# Designing a minibinder for a MaoC-like protein

The target was a MaoC-like domain-containing protein from Burkholderiales.

Target sequence: MAEKNLLHPGSIMRIRRGPVSTTQLVKYAGASGDFNRIHFDQPFALGAGLKGVIAHGMLTMGFAASCLSEAVGPQVFLKQISARFLSPVWVGDIVDVTATVTEMTATGEALVELEARVGDTSVLRGKATAVLVAASVSAEPQEA

Starting binder: DKDKKFSLLTLFRQMNRAFERAKKKKKNGDEYDITIPLKIPKHERKIFSVFLRNFPRFLDDKISAEEFEELLEKVL

The predicted pose of the binder on its target:
Amino acid sequence: MAEKNLLHPGSIMRIRRGPVSTTQLVKYAGASGDFNRIHFDQPFALGAGLKGVIAHGMLTMGFAASCLSEAVGPQVFLKQISARFLSPVWVGDIVDVTATVTEMTATGEALVELEARVGDTSVLRGKATAVLVAASVSAEPQEA
Amino acid sequence: DKDKKFSLLTLFRQMNRAFERAKKKKKNGDEYDITIPLKIPKHERKIFSVFLRNFPRFLDDKISAEEFEELLEKVL
């Protein structure tokens, strides 16, 4: 019944991330513990058959999943997300994420389709289930 | 209570293992066209929401690693 609920069938939310930088990949590697050399060692990545160093798939998933919390706010929680990784994201790429609410379930959960694109190339397609929770969420830090 | 019940590093490592298993199932080492599911237990949904809101800020140098950890600890 909340009139300020922004999750409705047909709602479309968009964010832009990047350009992806080598600094971001190093920070992600440190935070995640994923130090696969393809994410920071260009000679190694080229030797493995890649066109250069690539972003971690889970970094791209994080960009895609962040679209909902960015657009709706801190009361949106994910119950689940699945992501299909379609193409690499290289350093320098700008990632455009679209989240589309396709359905609201009888229990008030939103079914959301996600797509991340670099130019005309789809790099990730996903599906998520999101829930709205009561507005007793702890305060988020403000940007300085 | 973050030590035994939930850790974002543990979550990332579980997802990384699932990703590697999906690659191995393809037999030819193709690391694309792979679907990775993630279910988020109810007691972890708030901290995961805080993580997703702040992770891009961390990547963009808008918050430090220490500040990011502090925000996560406040909701444990």
């Amino acid at each position: 019944m909340a009139e300020k609920n922004l999750l409705h069938p047909g709602s479309i939310m968009r964010i832009r991330r990047g350009p992806v930088s080598t600094t971001q990949l190093v920070k992600y590697a440190g935070a995640s513990g994923d130090f696969n050399r393809i994410h920071f060692d260009q000679p190694f990545a080229l030797g493995a058959g890649l066109k250069g160093v690539i972003a971690h798939g889970m970094l791209t998933m994080g960009f895609a999943a962040s679209c909902l919390s960015e657009a709706v706010g801190p009361q949106v929680f994910l119950k689940q997300i699945s992501a299909r990784f379609l193409s690499p994201v290289w350093v320098g790429d700008i990632v455009d994420v679209t989240a589309t609410v396709t359905e609201m379930t009888a229990t008030g959960e939103a079914l959301v389709e996600l797509e991340a694109r670099v130019g005309d190339t789809s790099v990730l397609r996903g599906k998520a289930t999101a829930v709205l929770v009561a507005a007793s969420v702890s305060a988020e830090p403000q940007e300085a | 209570d973050k030590d035994k019940k939930f850790s974002l590093l543990t979550l990332f490592r579980q997802m990384n293992r699932a990703f590697e298993r999906a690659k191995k199932k393809k037999k030819n080492g193709d690391e694309y066209d792979i679907t990775i599911p993630l279910k988020i237990p109810k007691h972890e949904r708030k901290i995961f929401s805080v993580f997703l809101r702040n992770f891009p800020r961390f990547l963009d140098d808008k918050i430090s690693a220490e500040e990011f950890e502090e925000l996560l600890e406040k909701v444990l």

Every structure and binding effect here was computed, so however believable, none is a measurement.

## The binder's strand and second helix

The first variant combined D33F, K39F and L52Q. In the binder, D33 formed a salt bridge with target R84, strand residue K39 grazed target K79 and Q80, and L52 in the second helix rested on target A65 and L78. The result was a predicted loss. F33 lay against R84 and L86, F39 met K79, and Q52 kept only L78. Losing a charge pair or putting an amide in a greasy site could each explain it.

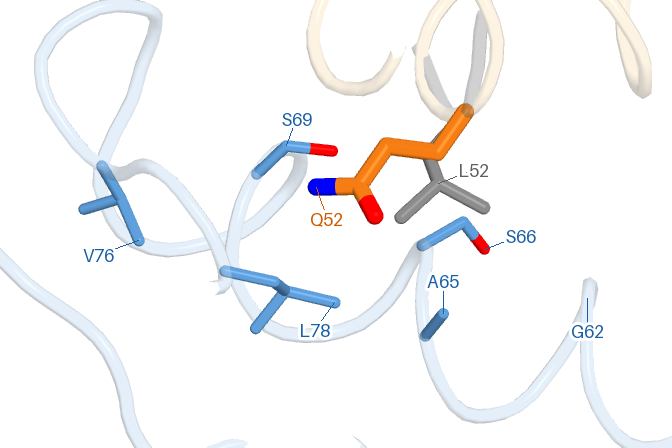
L52Q near target A65 and L78, with the old side chain gray, the new one orange and target residues blue. Throughout, dashed lines are the polar contacts of just the one model drawn; the discussion ignores those that don't recur across predictions.

Next came P37D, replacing a strand proline that only brushed target I81 and S82. Predicted affinity increased, and this became the working design. D37 hydrogen-bonded to target Q80 and settled against S82, so a polar partner probably suited this polar edge. Removing proline may also have eased the strand's geometry.

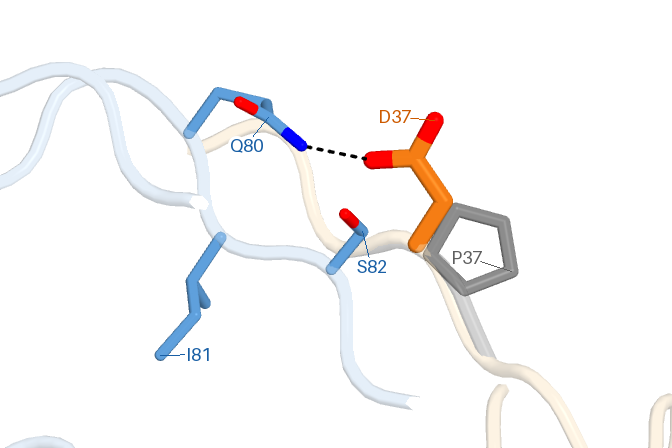
P37D beside target Q80, I81 and S82.

D61G removed a loop aspartate, just past the second helix, that paired with target K27. The edit was predicted to be harmless, but offered no gain and was not kept. Glycine hardly reached K27, suggesting that this salt bridge contributed little.

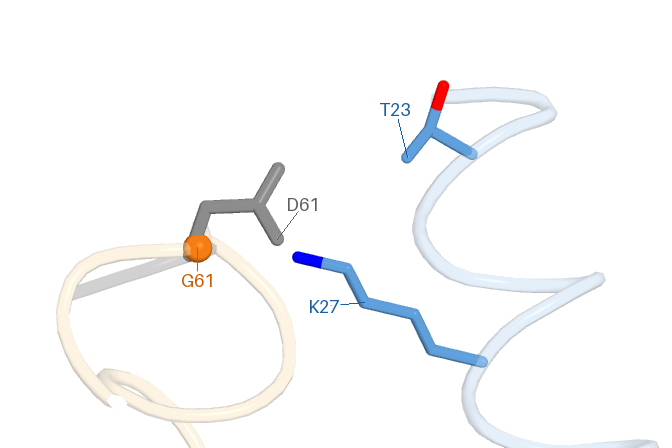
D61G near target T23 and K27.

R53Q shortened a second-helix residue that touched target S69 and P74 and hydrogen-bonded to the S69 backbone. The modelled interaction held steady, so the working design stood. Q53 retained only P74; apparently the arginine's hold on S69 was dispensable.

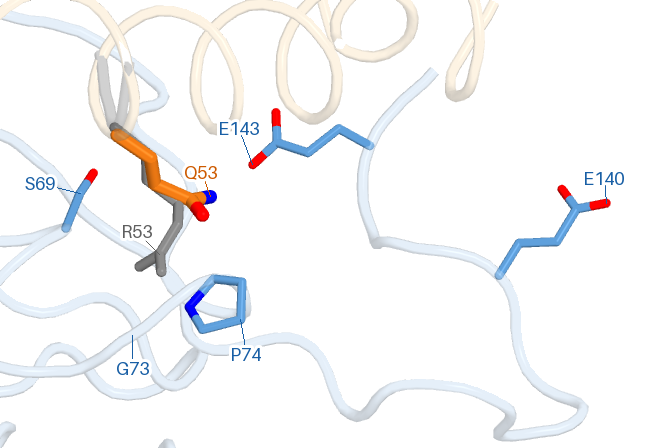
R53Q near target S69 and P74.

Then I34V, L59V and D60E came together. The binder's I34 lay on target F85 and paired with its backbone. In the second helix, binder L59 touched target Q24, Y28, L59 and F63, while D60 hydrogen-bonded to Q24. The modelled interaction got stronger, and all three edits were carried forward. Both valines made fewer contacts, though V34 kept the backbone pairing, while E60 reached target R17 to form a salt bridge. Glutamate's extra length is an attractive explanation, but this variant could not assign the credit.

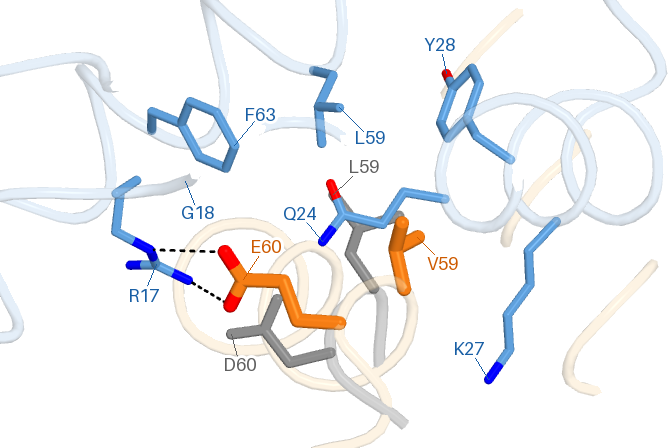
L59V and D60E among target R17, Q24, Y28 and F63.

R53Q was tried again on this new background, where the arginine touched only target S69. This time there was a predicted gain, and Q53 entered the working design. It contacted target A65 and S69 and hydrogen-bonded to the V76 backbone, while binder L52 gained target M58 and M61. The smaller side chain may have let the helix settle closer. An edit's value can depend on its surroundings.

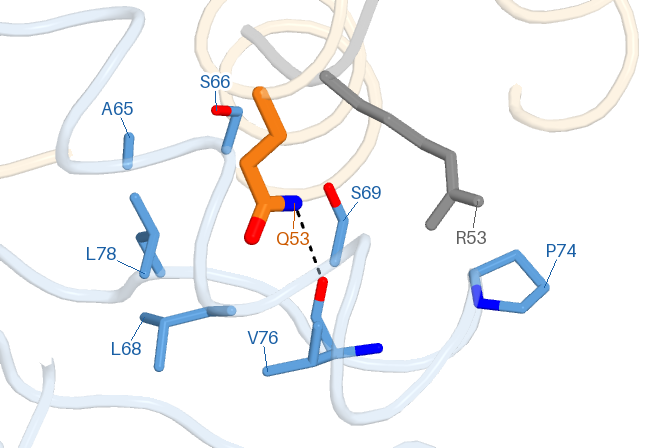
R53Q among target A65, S69 and V76.

## The first helix and neighbouring contacts

M15F, F19E and D30L formed the next variant. In the binder's first helix, M15 touched target M58, and F19 covered target G57, M58, M61 and F85. Loop residue D30 had no lasting partner. Predicted affinity decreased. F15 reached M58 and M61, and L30 found nothing, while E19 kept only M58 and sat near the like-charged target D34. A carboxylate on a hydrophobic patch was the likeliest culprit, though it was never tested alone.

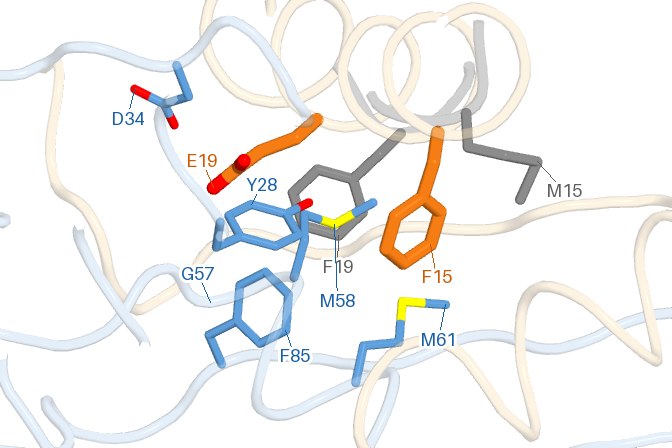
M15F and F19E near target D34, M58, M61 and F85.

Another variant carried V34T, K46Q and P56D. Binder V34 paired with the target's F85 backbone; along the second helix, K46 leaned on target F77 and P56 on G62 and F63. The combination was predicted to be harmful. T34 and Q46 kept their partners, and D56 even gained a salt bridge to target R17 and a hydrogen bond to S66. However, binder L52 lost target M58, M61 and A65. Perhaps the new polar bonds could not repay that lost packing.

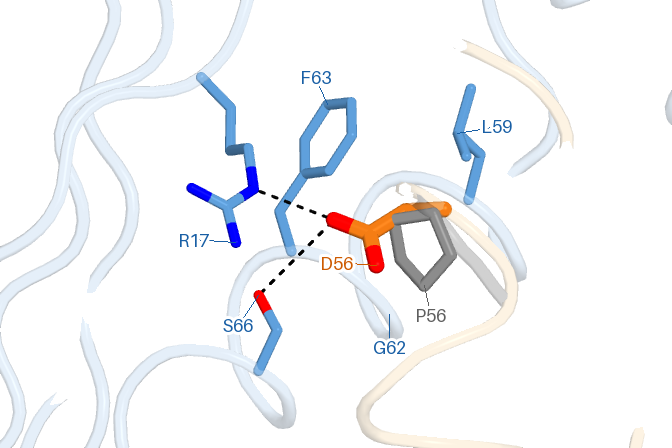
P56D among target R17, G62, F63 and S66.

## Charged residues around the interface

D33E lengthened the binder's loop aspartate that paired with target R84. Predicted affinity stayed about the same, and the edit was set aside. E33 made the same salt bridge, so either acid seemed able to serve.

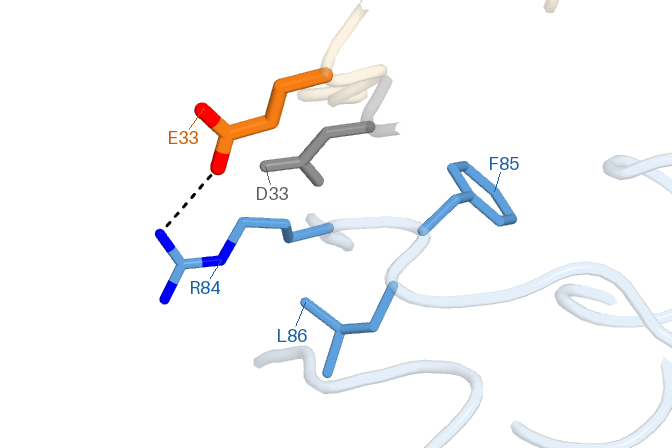
D33E beside target R84, F85 and L86.

D33E then returned with K46R and D61G, at binder positions that touched target R84, F77 and K27, respectively. There was no clear predicted change, and none was kept. E33 and R46 preserved their contacts, while G61 gave up the K27 salt bridge, which again looked optional.

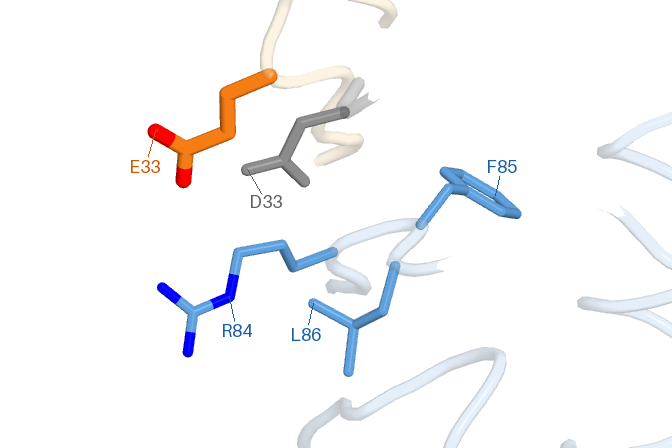
D33E, from the combined variant, near target R84 and L86.

E20Q neutralized a first-helix glutamate lying close to the negatively charged target D34. This was predicted to be harmless, with no benefit, so E20 stayed. Q20 scarcely met D34. The repulsion had probably been mild, perhaps screened by water.

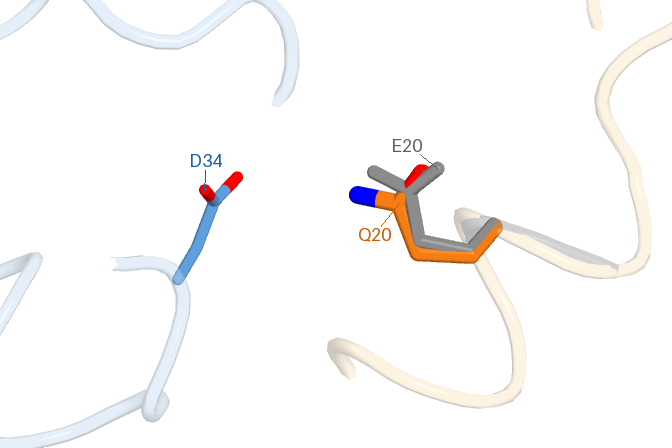
E20Q near target D34.

E60V replaced the binder glutamate that bridged to target R17. A large predicted loss followed. V60 only skimmed target Q24 and F63, and binder L52 lost target M58 and M61. With no charge and little reach, valine could not engage R17, suggesting that this salt bridge helped anchor the helix.

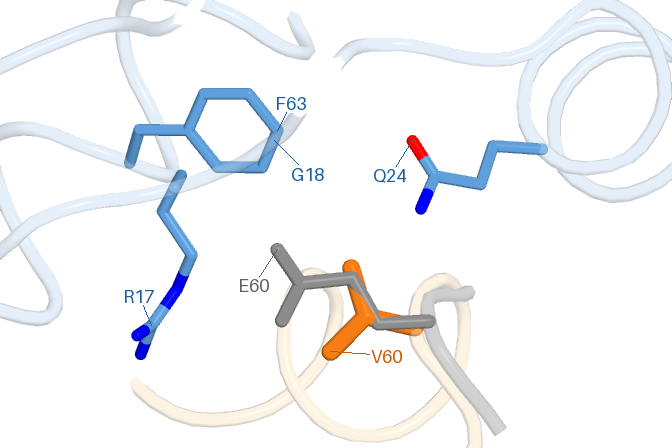
E60V near target R17, Q24 and F63.

## The face of the second helix and its surroundings

F55R changed a binder ring nestled among target Y28, M58, L59 and G62. The modelled interaction got much weaker. R55 still touched Y28 and hydrogen-bonded to it and to the M58 backbone, but lost L59 and G62. Those bonds probably could not compensate for placing a charge in a largely nonpolar hollow.

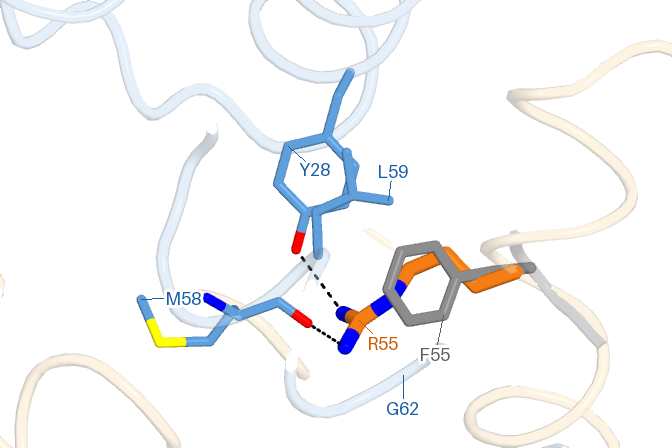
F55R among target Y28, M58, L59 and G62.

L52S shrank the binder leucine that sat against target M58, M61, A65 and I81. Predicted affinity decreased sharply. Of those partners serine kept only A65, while adding a hydrogen bond to target S69. It likely left a hydrophobic pocket unfilled, consistent with the earlier variant containing L52Q.

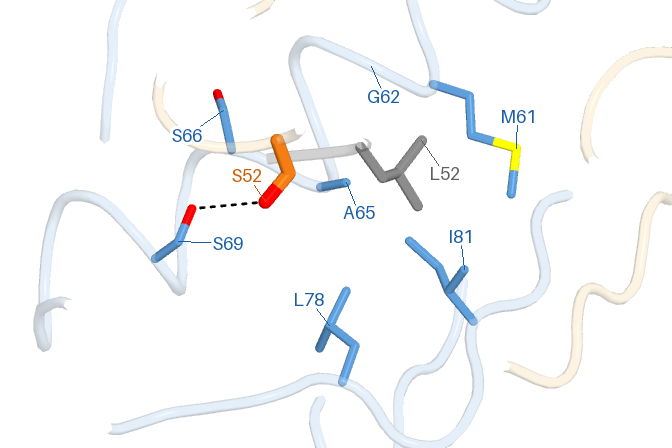
L52S among target M61, A65, S69 and I81.

Y32R, E60V and D61S were applied together. The binder's loop residue Y32 rested on target S87 and P88, while E60 and D61 paired with target R17 and K27. The set was predicted to be very harmful. R32 found no stable partner, V60 touched target F63, and S61 hardly met K27. Since E60V alone had caused a large predicted loss, the cost of the other edits remained unclear.

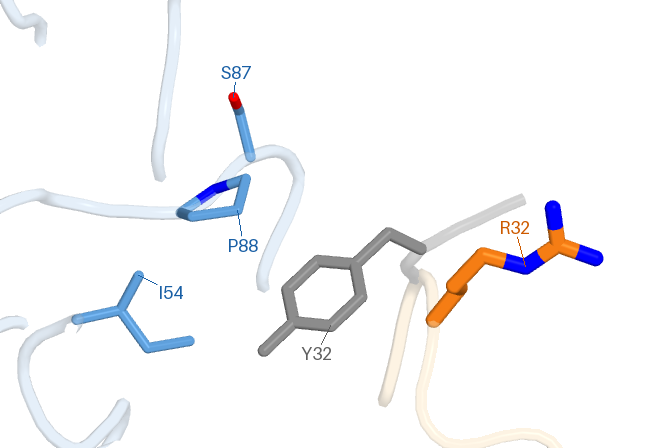
Y32R near target I54, S87 and P88.

Another variant joined L9F, F12M and E60W. In the binder's first helix, L9 touched target A31 and F12 touched Y28 and A31, while E60 held target R17. This gave a large predicted loss. F9 and M12 kept the same partners, and W60 spread over target V20, Q24 and F63. Added bulk seemingly could not replace the salt bridge, although the first-helix edits may have contributed.

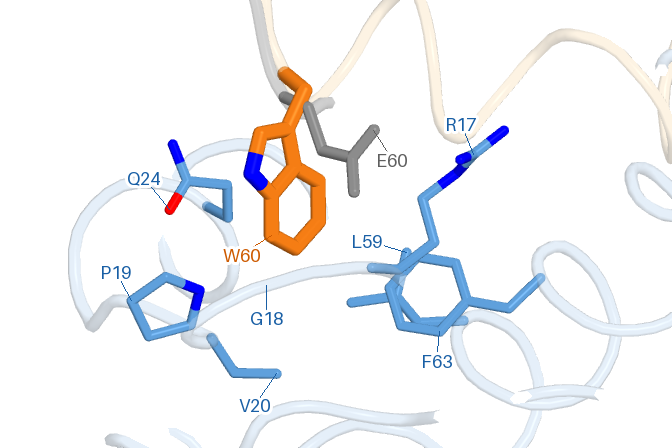
E60W among target R17, V20, Q24 and F63.

## What this surface wants

The best design overall carried I34V, P37D, R53Q, L59V and D60E. Its predicted binding was far stronger than the starting binder's, and its interface was modelled with confidence.

Final binder: DKDKKFSLLTLFRQMNRAFERAKKKKKNGDEYDVTIDLKIPKHERKIFSVFLQNFPRFVEDKISAEEFEELLEKVL

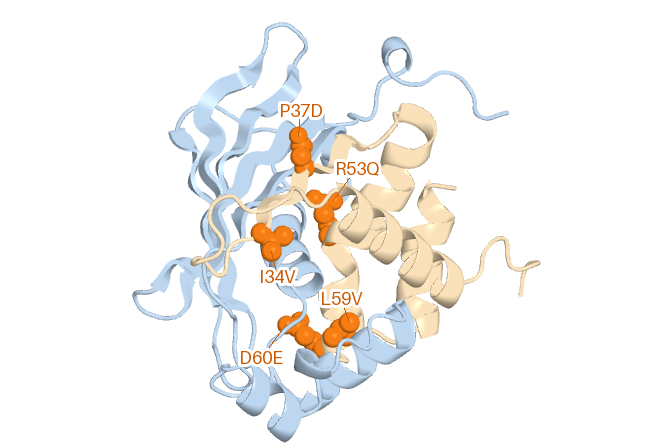
The whole final complex, with the target pale blue, the binder pale orange and side chains that differ from the start as orange spheres.

The predictions favor a hydrophobic center. Binder L52 and F55 filled the surface around target Y28, M58, M61 and A65, with F19 probably helping beside target F85. Alongside them, binder V34, I36, L38 and I40 paired through their backbones with the target strand from K79 to F85, an arrangement worth preserving.

Around that center, the predictions favor well-placed polar side chains: glutamate at binder position 60 for target R17, aspartate at 37 for target Q80 and, in this background, glutamine at 53 for the target's V76 backbone. Binder position 33 accepted either acid, and the charges at 20 and 61 appeared optional.

The predictions argue against polar or charged residues at binder positions 52 and 55, and more tentatively at 19, and against a hydrophobic residue at 60. On this surface, a new hydrogen bond did not appear to make up for lost packing in the center.